Side-chain choices for a minibinder against Bacillus subtilis guanine deaminase

This site on Bacillus subtilis guanine deaminase poses a mixed chemical problem. Its helices and strands present isoleucine, valine, leucine and phenylalanine alongside acidic and basic residues, so a binder has to cover nonpolar surface without leaving polar groups stripped of both water and partners.

Target sequence: MNHETFLKRAVTLACEGVNAGIGGPFGAVIVKDGAIIAEGQNNVTTSNDPTAHAEVTAIRKACKVLGAYQLDDCILYTSCEPCPMCLGAIYWARPKAVFYAAEHTDAAEAGFDDSFIYKEIDKPAEERTIPFYQVTLTEHLSPFQAWRNFANKKEY

Starting minibinder, 85 residues: DEADKLTFEQTREALTRIAAEAFRDGDTGPQIMYKLFRFVVANAGPSLGEKIKEFLREIAEKLDPEDRRDFLHLMEQNIEALKAQ

The predicted pose of the binder on its target:
Amino acid sequence: MNHETFLKRAVTLACEGVNAGIGGPFGAVIVKDGAIIAEGQNNVTTSNDPTAHAEVTAIRKACKVLGAYQLDDCILYTSCEPCPMCLGAIYWARPKAVFYAAEHTDAAEAGFDDSFIYKEIDKPAEERTIPFYQVTLTEHLSPFQAWRNFANKKEY
Amino acid sequence: DEADKLTFEQTREALTRIAAEAFRDGDTGPQIMYKLFRFVVANAGPSLGEKIKEFLREIAEKLDPEDRRDFLHLMEQNIEALKAQ
């Protein structure tokens, strides 16, 4: 398995996206059984979707290819160290491994600084820059009860 | 190892069977794409890459236009990756 070949493809995707005006300088490739099954570029500004990072885009496409909601035995190659949003998406997708080229500090120098998110996670929820408030509802557990009672659920 | 690789004719016959089964089973364009590409990557040597492209284009003609475009794009990328290994 030549990880460098696939990682270079992710880097090329990132460059192509910038040069075509598609979005930020990020690219991702997903491989299963040695075959590229999905590619992703940053489409945030062209899709008006703040979650359309290269990794999220690639994960969604790979799931369509596999007919699955997880990416077991897949390898994700991404041009830059994933931001916290993409890290969470990757953990839900459960690939076998992730390879990356640039580091988060390289992205920060280019204007894509995500370090503030890690600091926000450690704060009390109401003290965050985007404050989070819990409201007490008697129904707060009813969605989980519905899930528990649903006989045909697909767990993940 | 060339001893474990298929000839062009063996590869074409196998791809034909895989595609025919996938279409019969109602697989989506992306699912057909994956089945064909994993077979090519596993069984064809780099020297067969260009010859296989013409045949894969014939299979892609049976797909909806969006799926065909994605198929042809990923076909090029998988063959380039195979040549680089």

Every structure and effect described here comes from a model's prediction of the interface, not from measurement. Each mutant is made from the running best and compared with it, and its swaps are dropped unless stated otherwise. All swaps are in the binder, which initially meets the target mainly through helices 2 and 4.

1. The swap p.Gln77Val, in helix 4, is predicted to be beneficial. Glutamine hydrogen-bonds to target Arg9 and rests against it. Valine gives up that bond but touches target Ile36 and Glu39 as well as Arg9, while binder Asn78 loses contact with target Ala35. A compact nonpolar group probably suits the surface formed by isoleucine and the carbon stems of the charged residues. This becomes the running best.

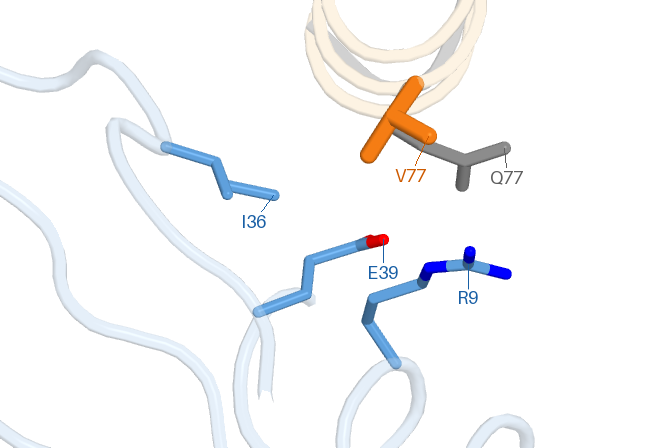
The p.Gln77Val swap with target Arg9, Ile36 and Glu39, showing the old side chain in gray, the new in orange and target residues in blue. In every panel, a dashed line is a polar contact in that particular model; the text follows the consensus of the predictions, so the two can differ.

2. Combining p.Val41Phe in helix 2 with p.Leu74Val and p.Asn78Trp in helix 4 ranks far worse. Beforehand, Val41 covers target Gly34 and Ala35, Leu74 meets target Glu39, and Asn78 hydrogen-bonds to the backbone of target Ile36. The new contacts are unknown. Large aromatics may crowd this close approach to the strand, though no single swap can be blamed.

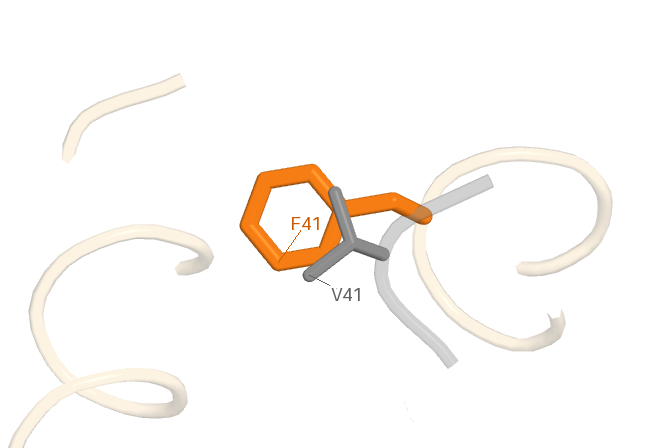
The p.Val41Phe swap, with the old binder laid onto the new pose and no target residue near enough to draw.

3. Together, p.Met33Val, p.Phe37Met and p.Gln85Thr are predicted to be neutral. In helix 2, position 33 loses target Val65 and position 37 still only grazes target Ala35. The terminal Thr85 brushes target Asn2 and Thr5. Binder Pro30, Val41 and Leu74 also lose contacts, but Gln31 gains hydrogen bonds to the target backbone at Lys64 and Val65, which may compensate.

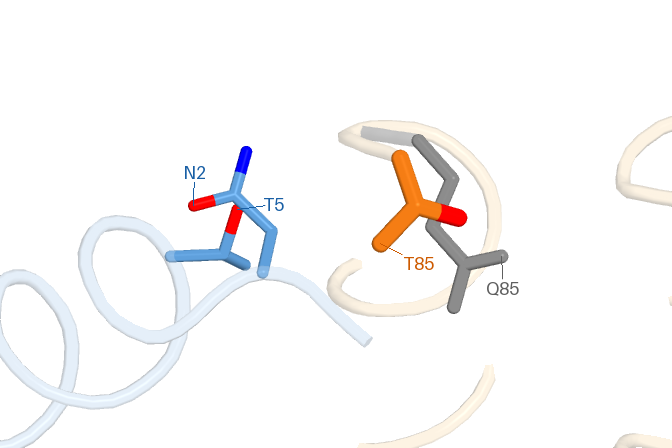
The p.Gln85Thr swap with target Asn2 and Thr5.

4. A mutant carrying p.Pro30Ala, p.Tyr34Phe and p.Arg38Glu, all in helix 2, underperforms in silico. Phe34 keeps the ring's contacts with target Lys32, Ile37, Val65 and Leu66 but lacks the hydroxyl that bonds to target Asp33. Glu38 puts a negative charge beside that same aspartate, and Ala30 largely lets go of target Val65. Taking a donor from Asp33 while adding repulsion is a plausible cause.

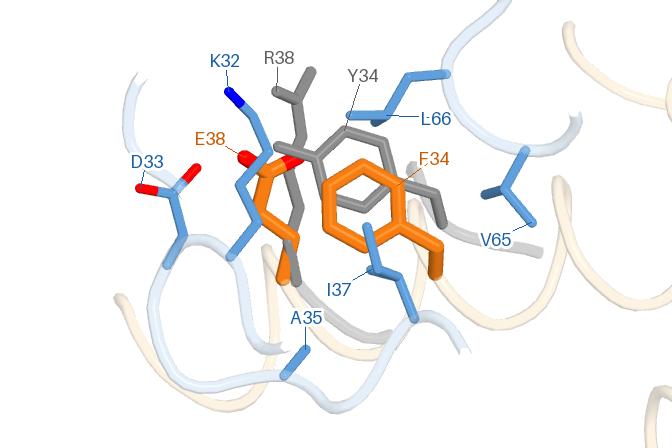
The p.Tyr34Phe and p.Arg38Glu swaps with target Lys32, Asp33, Ala35, Ile37, Val65 and Leu66.

5. With p.Arg38Lys, p.Glu54Ala and p.Lys62Gln, the design ranks slightly better. Where Arg38 only skims target Asp33 and Ala35, Lys38 settles against Asp33 and forms a salt bridge. Positions 54 and 62, in helix 3, have no lasting target contact before or after. The charge pair is the visible change, but its contribution is not isolated. All three swaps enter the running best.

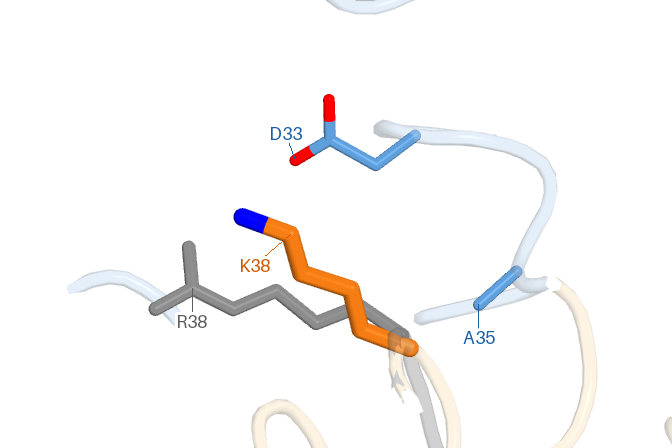
The p.Arg38Lys swap with target Asp33 and Ala35.

6. The set p.Glu2Asp, p.Met33Ile and p.His73Tyr leaves the ranking about the same. In helix 4, His73 hydrogen-bonds to target Glu39, and tyrosine reaches target Arg9 too. Meanwhile, target Val65 loses binder positions 30, 33 and 34 but gains Gln31. Binder position 2, in a loop, stays off the interface. The gains and losses may simply cancel.

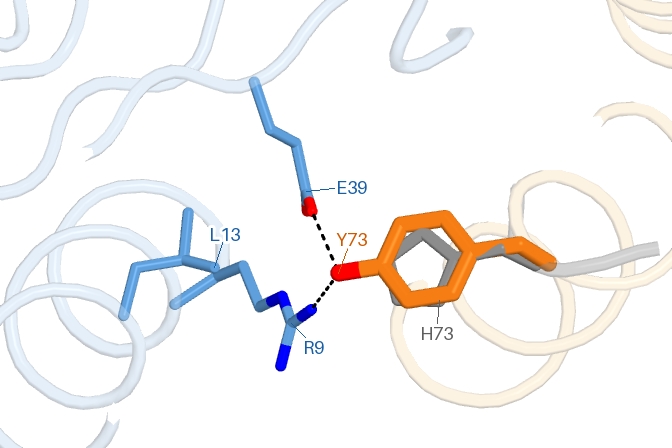
The p.His73Tyr swap with target Arg9, Leu13 and Glu39.

7. Introducing p.Tyr34His, p.Val77Asp and p.Ala84His is predicted to impair binding severely. His34 retains target Val65 and Leu66 but loses Lys32, Ile37 and the bond to Asp33. Asp77 forms a salt bridge with target Arg9, yet leaves Ile36 and sits near the like charge of Glu39. New contacts from His84, in helix 4, to target Asn2 and Thr5 do not rescue the mutant. Lost packing and repulsion probably both contribute.

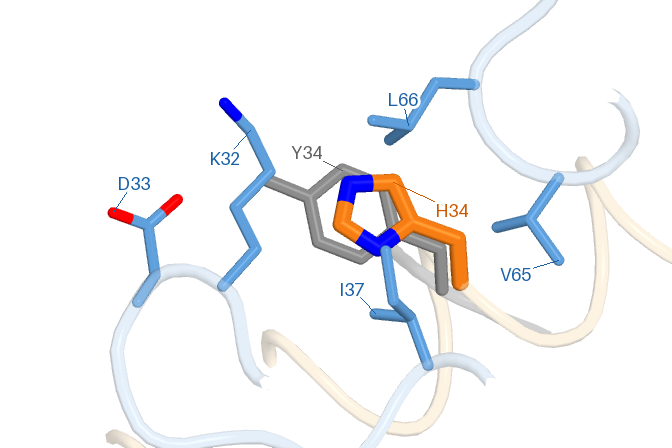
The p.Tyr34His swap with target Lys32, Asp33, Ile37, Val65 and Leu66.

8. The mutant with p.Lys5Tyr, p.Tyr34Phe and p.Lys38Arg is less likely to bind, by the model. Arg38 preserves the salt bridge to target Asp33 here, and binder loop position 5 makes no regular contact. Suspicion therefore falls on Phe34, which loses both the hydrogen bond to target Asp33 and the contact with target Val65.

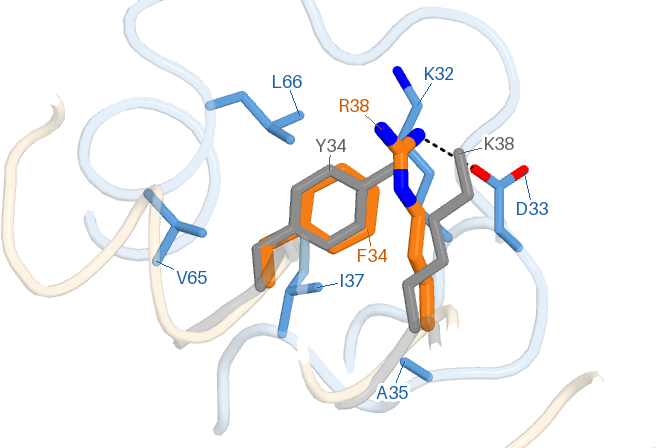
The p.Tyr34Phe and p.Lys38Arg swaps with target Lys32, Asp33, Ala35, Ile37, Val65 and Leu66.

9. On its own, p.His73Tyr is predicted to be deleterious. Tyrosine keeps a hydrogen bond to target Glu39 and adds one to target Arg9, so the contacts do not explain the result. An extra hydrogen bond in a modelled structure is no guarantee of a better design.

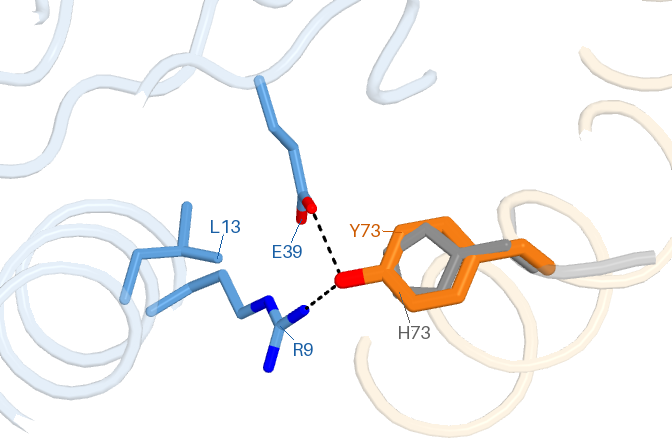
The p.His73Tyr swap beside target Arg9, Leu13 and Glu39.

10. Making p.Gln31Leu, p.Tyr34Thr and p.Val77Asp together ranks far worse. The model cannot place this binder reliably, so only the old contacts offer clues. Gln31, in helix 2, is marginal in the running best, whereas Tyr34 and Val77 are well engaged. Threonine is probably too small to replace the ring, and aspartate would again bring negative charge toward target Glu39.

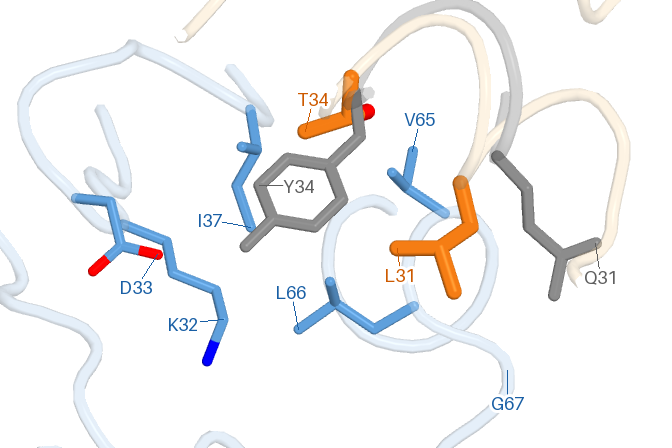
The p.Tyr34Thr and p.Gln31Leu swaps with target Lys32, Asp33, Ile37, Val65, Leu66 and Gly67.

11. The combination of p.Ala3Asp, p.Glu13Ala and p.Lys38Arg is predicted to be neutral. Binder positions 3, in a loop, and 13, in helix 1, do not engage the target. Arg38 loses the salt bridge this time and only brushes target Asp33 and Ala35. The unchanged ranking suggests that the bridge is a modest contributor at most.

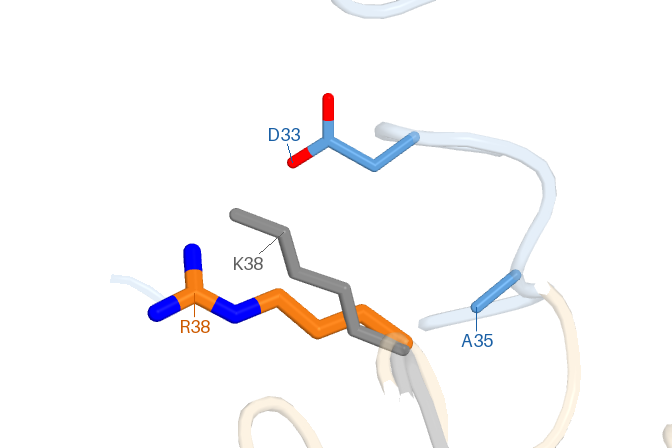
The p.Lys38Arg swap with target Asp33 and Ala35.

12. A mutant bearing p.Phe23Ile, p.Lys53Arg and p.His73Tyr slightly outperforms the running best in silico. Tyr73 bonds to target Arg9 and Glu39 and now also lies against Glu39. Binder Gln31 engages target Val65 and the Lys64 backbone, while Pro30, Met33 and Val41 shed contacts. Positions 23 and 53, in helices 1 and 3, stay off the interface. Since the tyrosine alone ranks worse, they may help indirectly, perhaps by adjusting how the helices sit. All three swaps are carried forward.

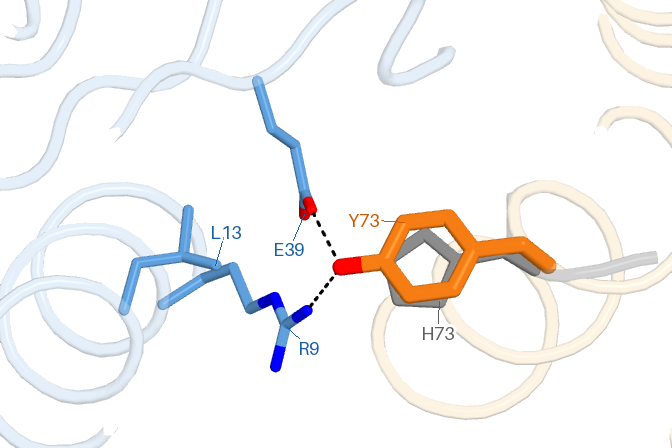
Target Arg9, Leu13 and Glu39 around the p.His73Tyr swap.

13. The swaps p.Phe37Val, p.Asn78Phe and p.Ala81Leu make the design far less likely to bind, by the model. No dependable pose emerges. Phenylalanine cannot reproduce the side-chain hydrogen bond from Asn78 to the backbone of target Ile36. Leucine may also be too bulky where Ala81, in helix 4, lies close to target Thr5, Phe6 and Ile36. Position 37 has little contact to lose.

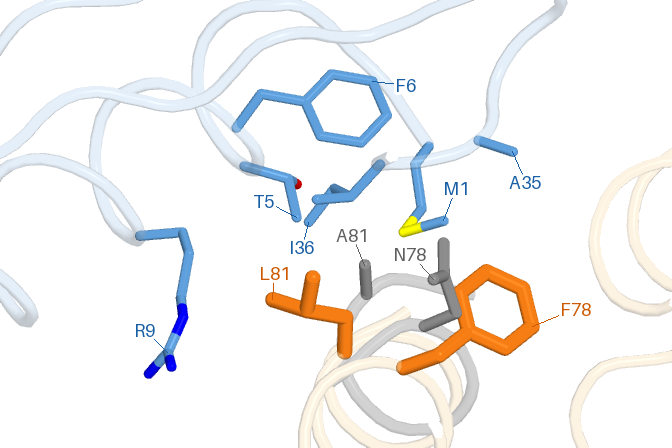
The p.Ala81Leu and p.Asn78Phe swaps with target Met1, Thr5, Phe6, Arg9, Ala35 and Ile36.

14. Adding p.Glu21Gln, p.Phe37Met and p.Gly45Ala is predicted to improve binding slightly. Met37 grazes target Ala35 just as phenylalanine does, and neither position 21 in helix 1 nor position 45 in a loop holds a target contact. The interface offers no clear explanation. This mutant becomes the running best.

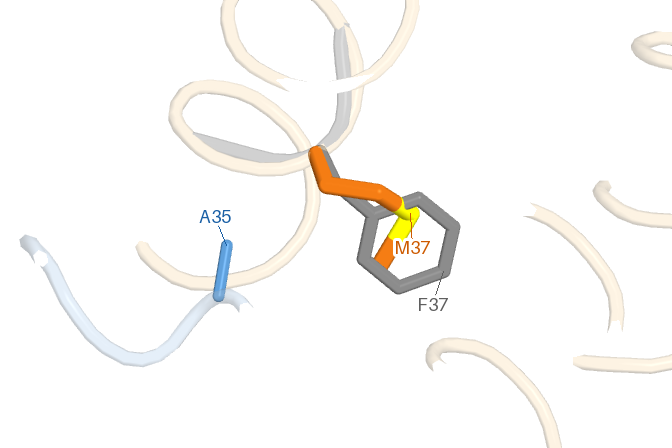
The p.Phe37Met swap with target Ala35.

15. Taken together, p.Val77Gln, p.Asn78Val and p.Gln85Ser are predicted to be strongly deleterious. The binder's placement is too uncertain to read new contacts. Gln77 undoes the favorable swap of mutant 1, and Val78 has no amide to offer the backbone of target Ile36. These probably matter more than the terminal residue, which previously only skims target Asn2.

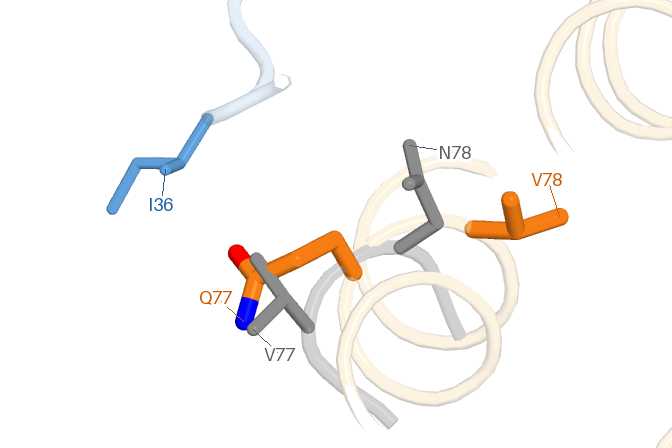
The p.Val77Gln and p.Asn78Val swaps with target Ile36, the old binder laid onto the new pose.

16. With p.Met37Tyr, p.Val77Thr and p.Ala84Lys, the design underperforms badly in silico. The model finds no convincing arrangement for it. Threonine resembles valine in shape but would put a hydroxyl where valine meets target Arg9, Ile36 and Glu39. That may be costly, although the larger residues at binder positions 37 and 84, both at the fringe of the interface, could also be responsible.

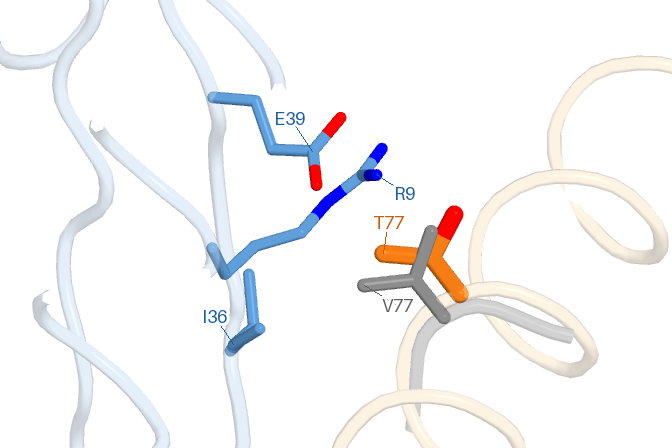
The p.Val77Thr swap with target Arg9, Ile36 and Glu39.

17. The trio p.Gln31Trp, p.Leu74Val and p.Ala81Asn ranks far worse. Trp31 spreads over target Lys32, Val65 and Leu66 but forfeits the bond to the Lys64 backbone. Val74 touches target Glu39, and Asn81 stays on target Phe6. The pose shifts, and binder Tyr34 loses target Lys32, Asp33 and Leu66, bonding to the Ile36 backbone instead. Tryptophan may be displacing the tyrosine by competing for the same surface.

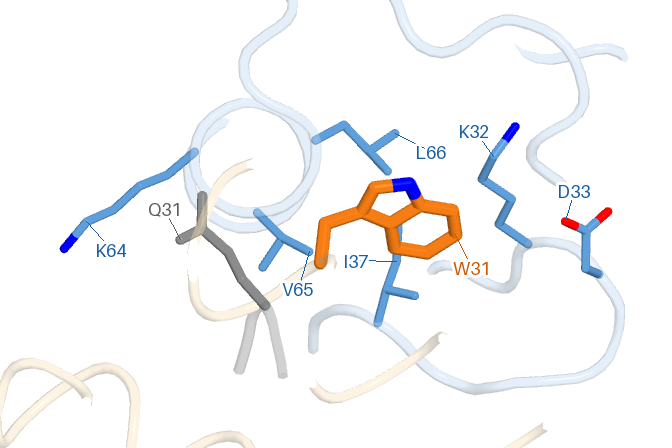
The p.Gln31Trp swap with target Lys32, Asp33, Ile37, Lys64, Val65 and Leu66.

18. A mutant with p.Tyr34Phe, p.Asp64Ser and p.Val77Gln is predicted to impair binding. Phe34 keeps the ring's packing but loses the bond to target Asp33. Gln77 trades contact with target Ile36 and Glu39 for a hydrogen bond to Arg9. Binder loop position 64 remains off the interface, and Ala84 gains target Thr5. Both interface swaps look unfavorable in light of earlier mutants, but their shares cannot be separated.

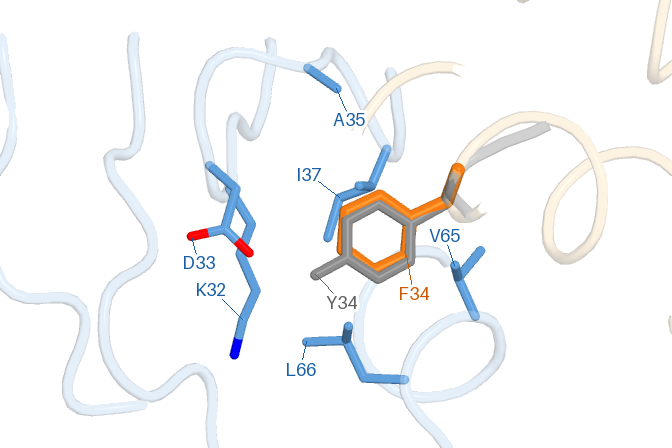
The p.Tyr34Phe swap with target Lys32, Asp33, Ala35, Ile37, Val65 and Leu66.

The best design overall is mutant 14, which ranks far better than the start and has a confidently predicted interface. It accumulates p.Glu21Gln, p.Phe23Ile, p.Phe37Met, p.Arg38Lys, p.Gly45Ala, p.Lys53Arg, p.Glu54Ala, p.Lys62Gln, p.His73Tyr and p.Gln77Val.

Final sequence: DEADKLTFEQTREALTRIAAQAIRDGDTGPQIMYKLMKFVVANAAPSLGEKIRAFLREIAEQLDPEDRRDFLYLMEVNIEALKAQ

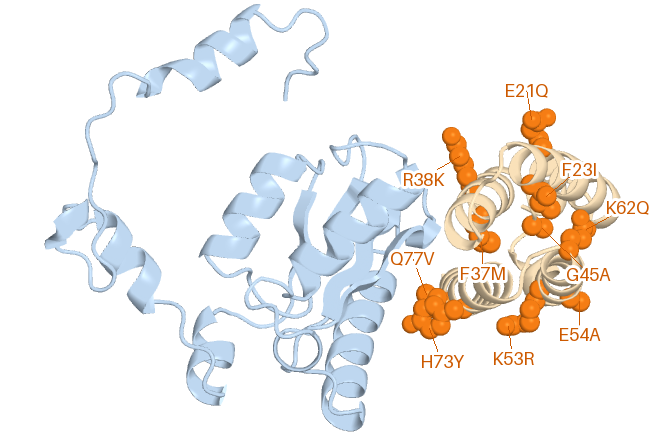
The whole final complex, with the target pale blue, the binder pale orange and side chains that differ from the start as orange spheres.

On binder helix 2, the predictions favor tyrosine at position 34, with its ring against target Lys32, Ile37, Val65 and Leu66 and its hydroxyl bonded to Asp33. Every mutant replacing it ranks worse, though always alongside other swaps. Around it, Gln31 reaches the backbone of target Lys64, a compact Val41 covers target Gly34, and Lys38 pairs with target Asp33, with arginine apparently an acceptable alternative.

On helix 4, they favor a small nonpolar valine at position 77, the only swap that ranks better in isolation. Beside it, Asn78 supplies an amide for the backbone of target Ile36, and the small Ala81 rests on target Phe6. Position 73 offers a hydrogen bond to target Glu39, but the choice between histidine and tyrosine depends on the rest of the binder.

The features to avoid, as inferred from combined swaps, are acidic side chains facing target Asp33 or Glu39, bulky replacements at binder positions 31, 41, 78 and 81, and loss of the polar groups of Tyr34 and Asn78. The predictions favor close nonpolar packing with a few well-placed hydrogen bonds over simply adding size or polar contacts.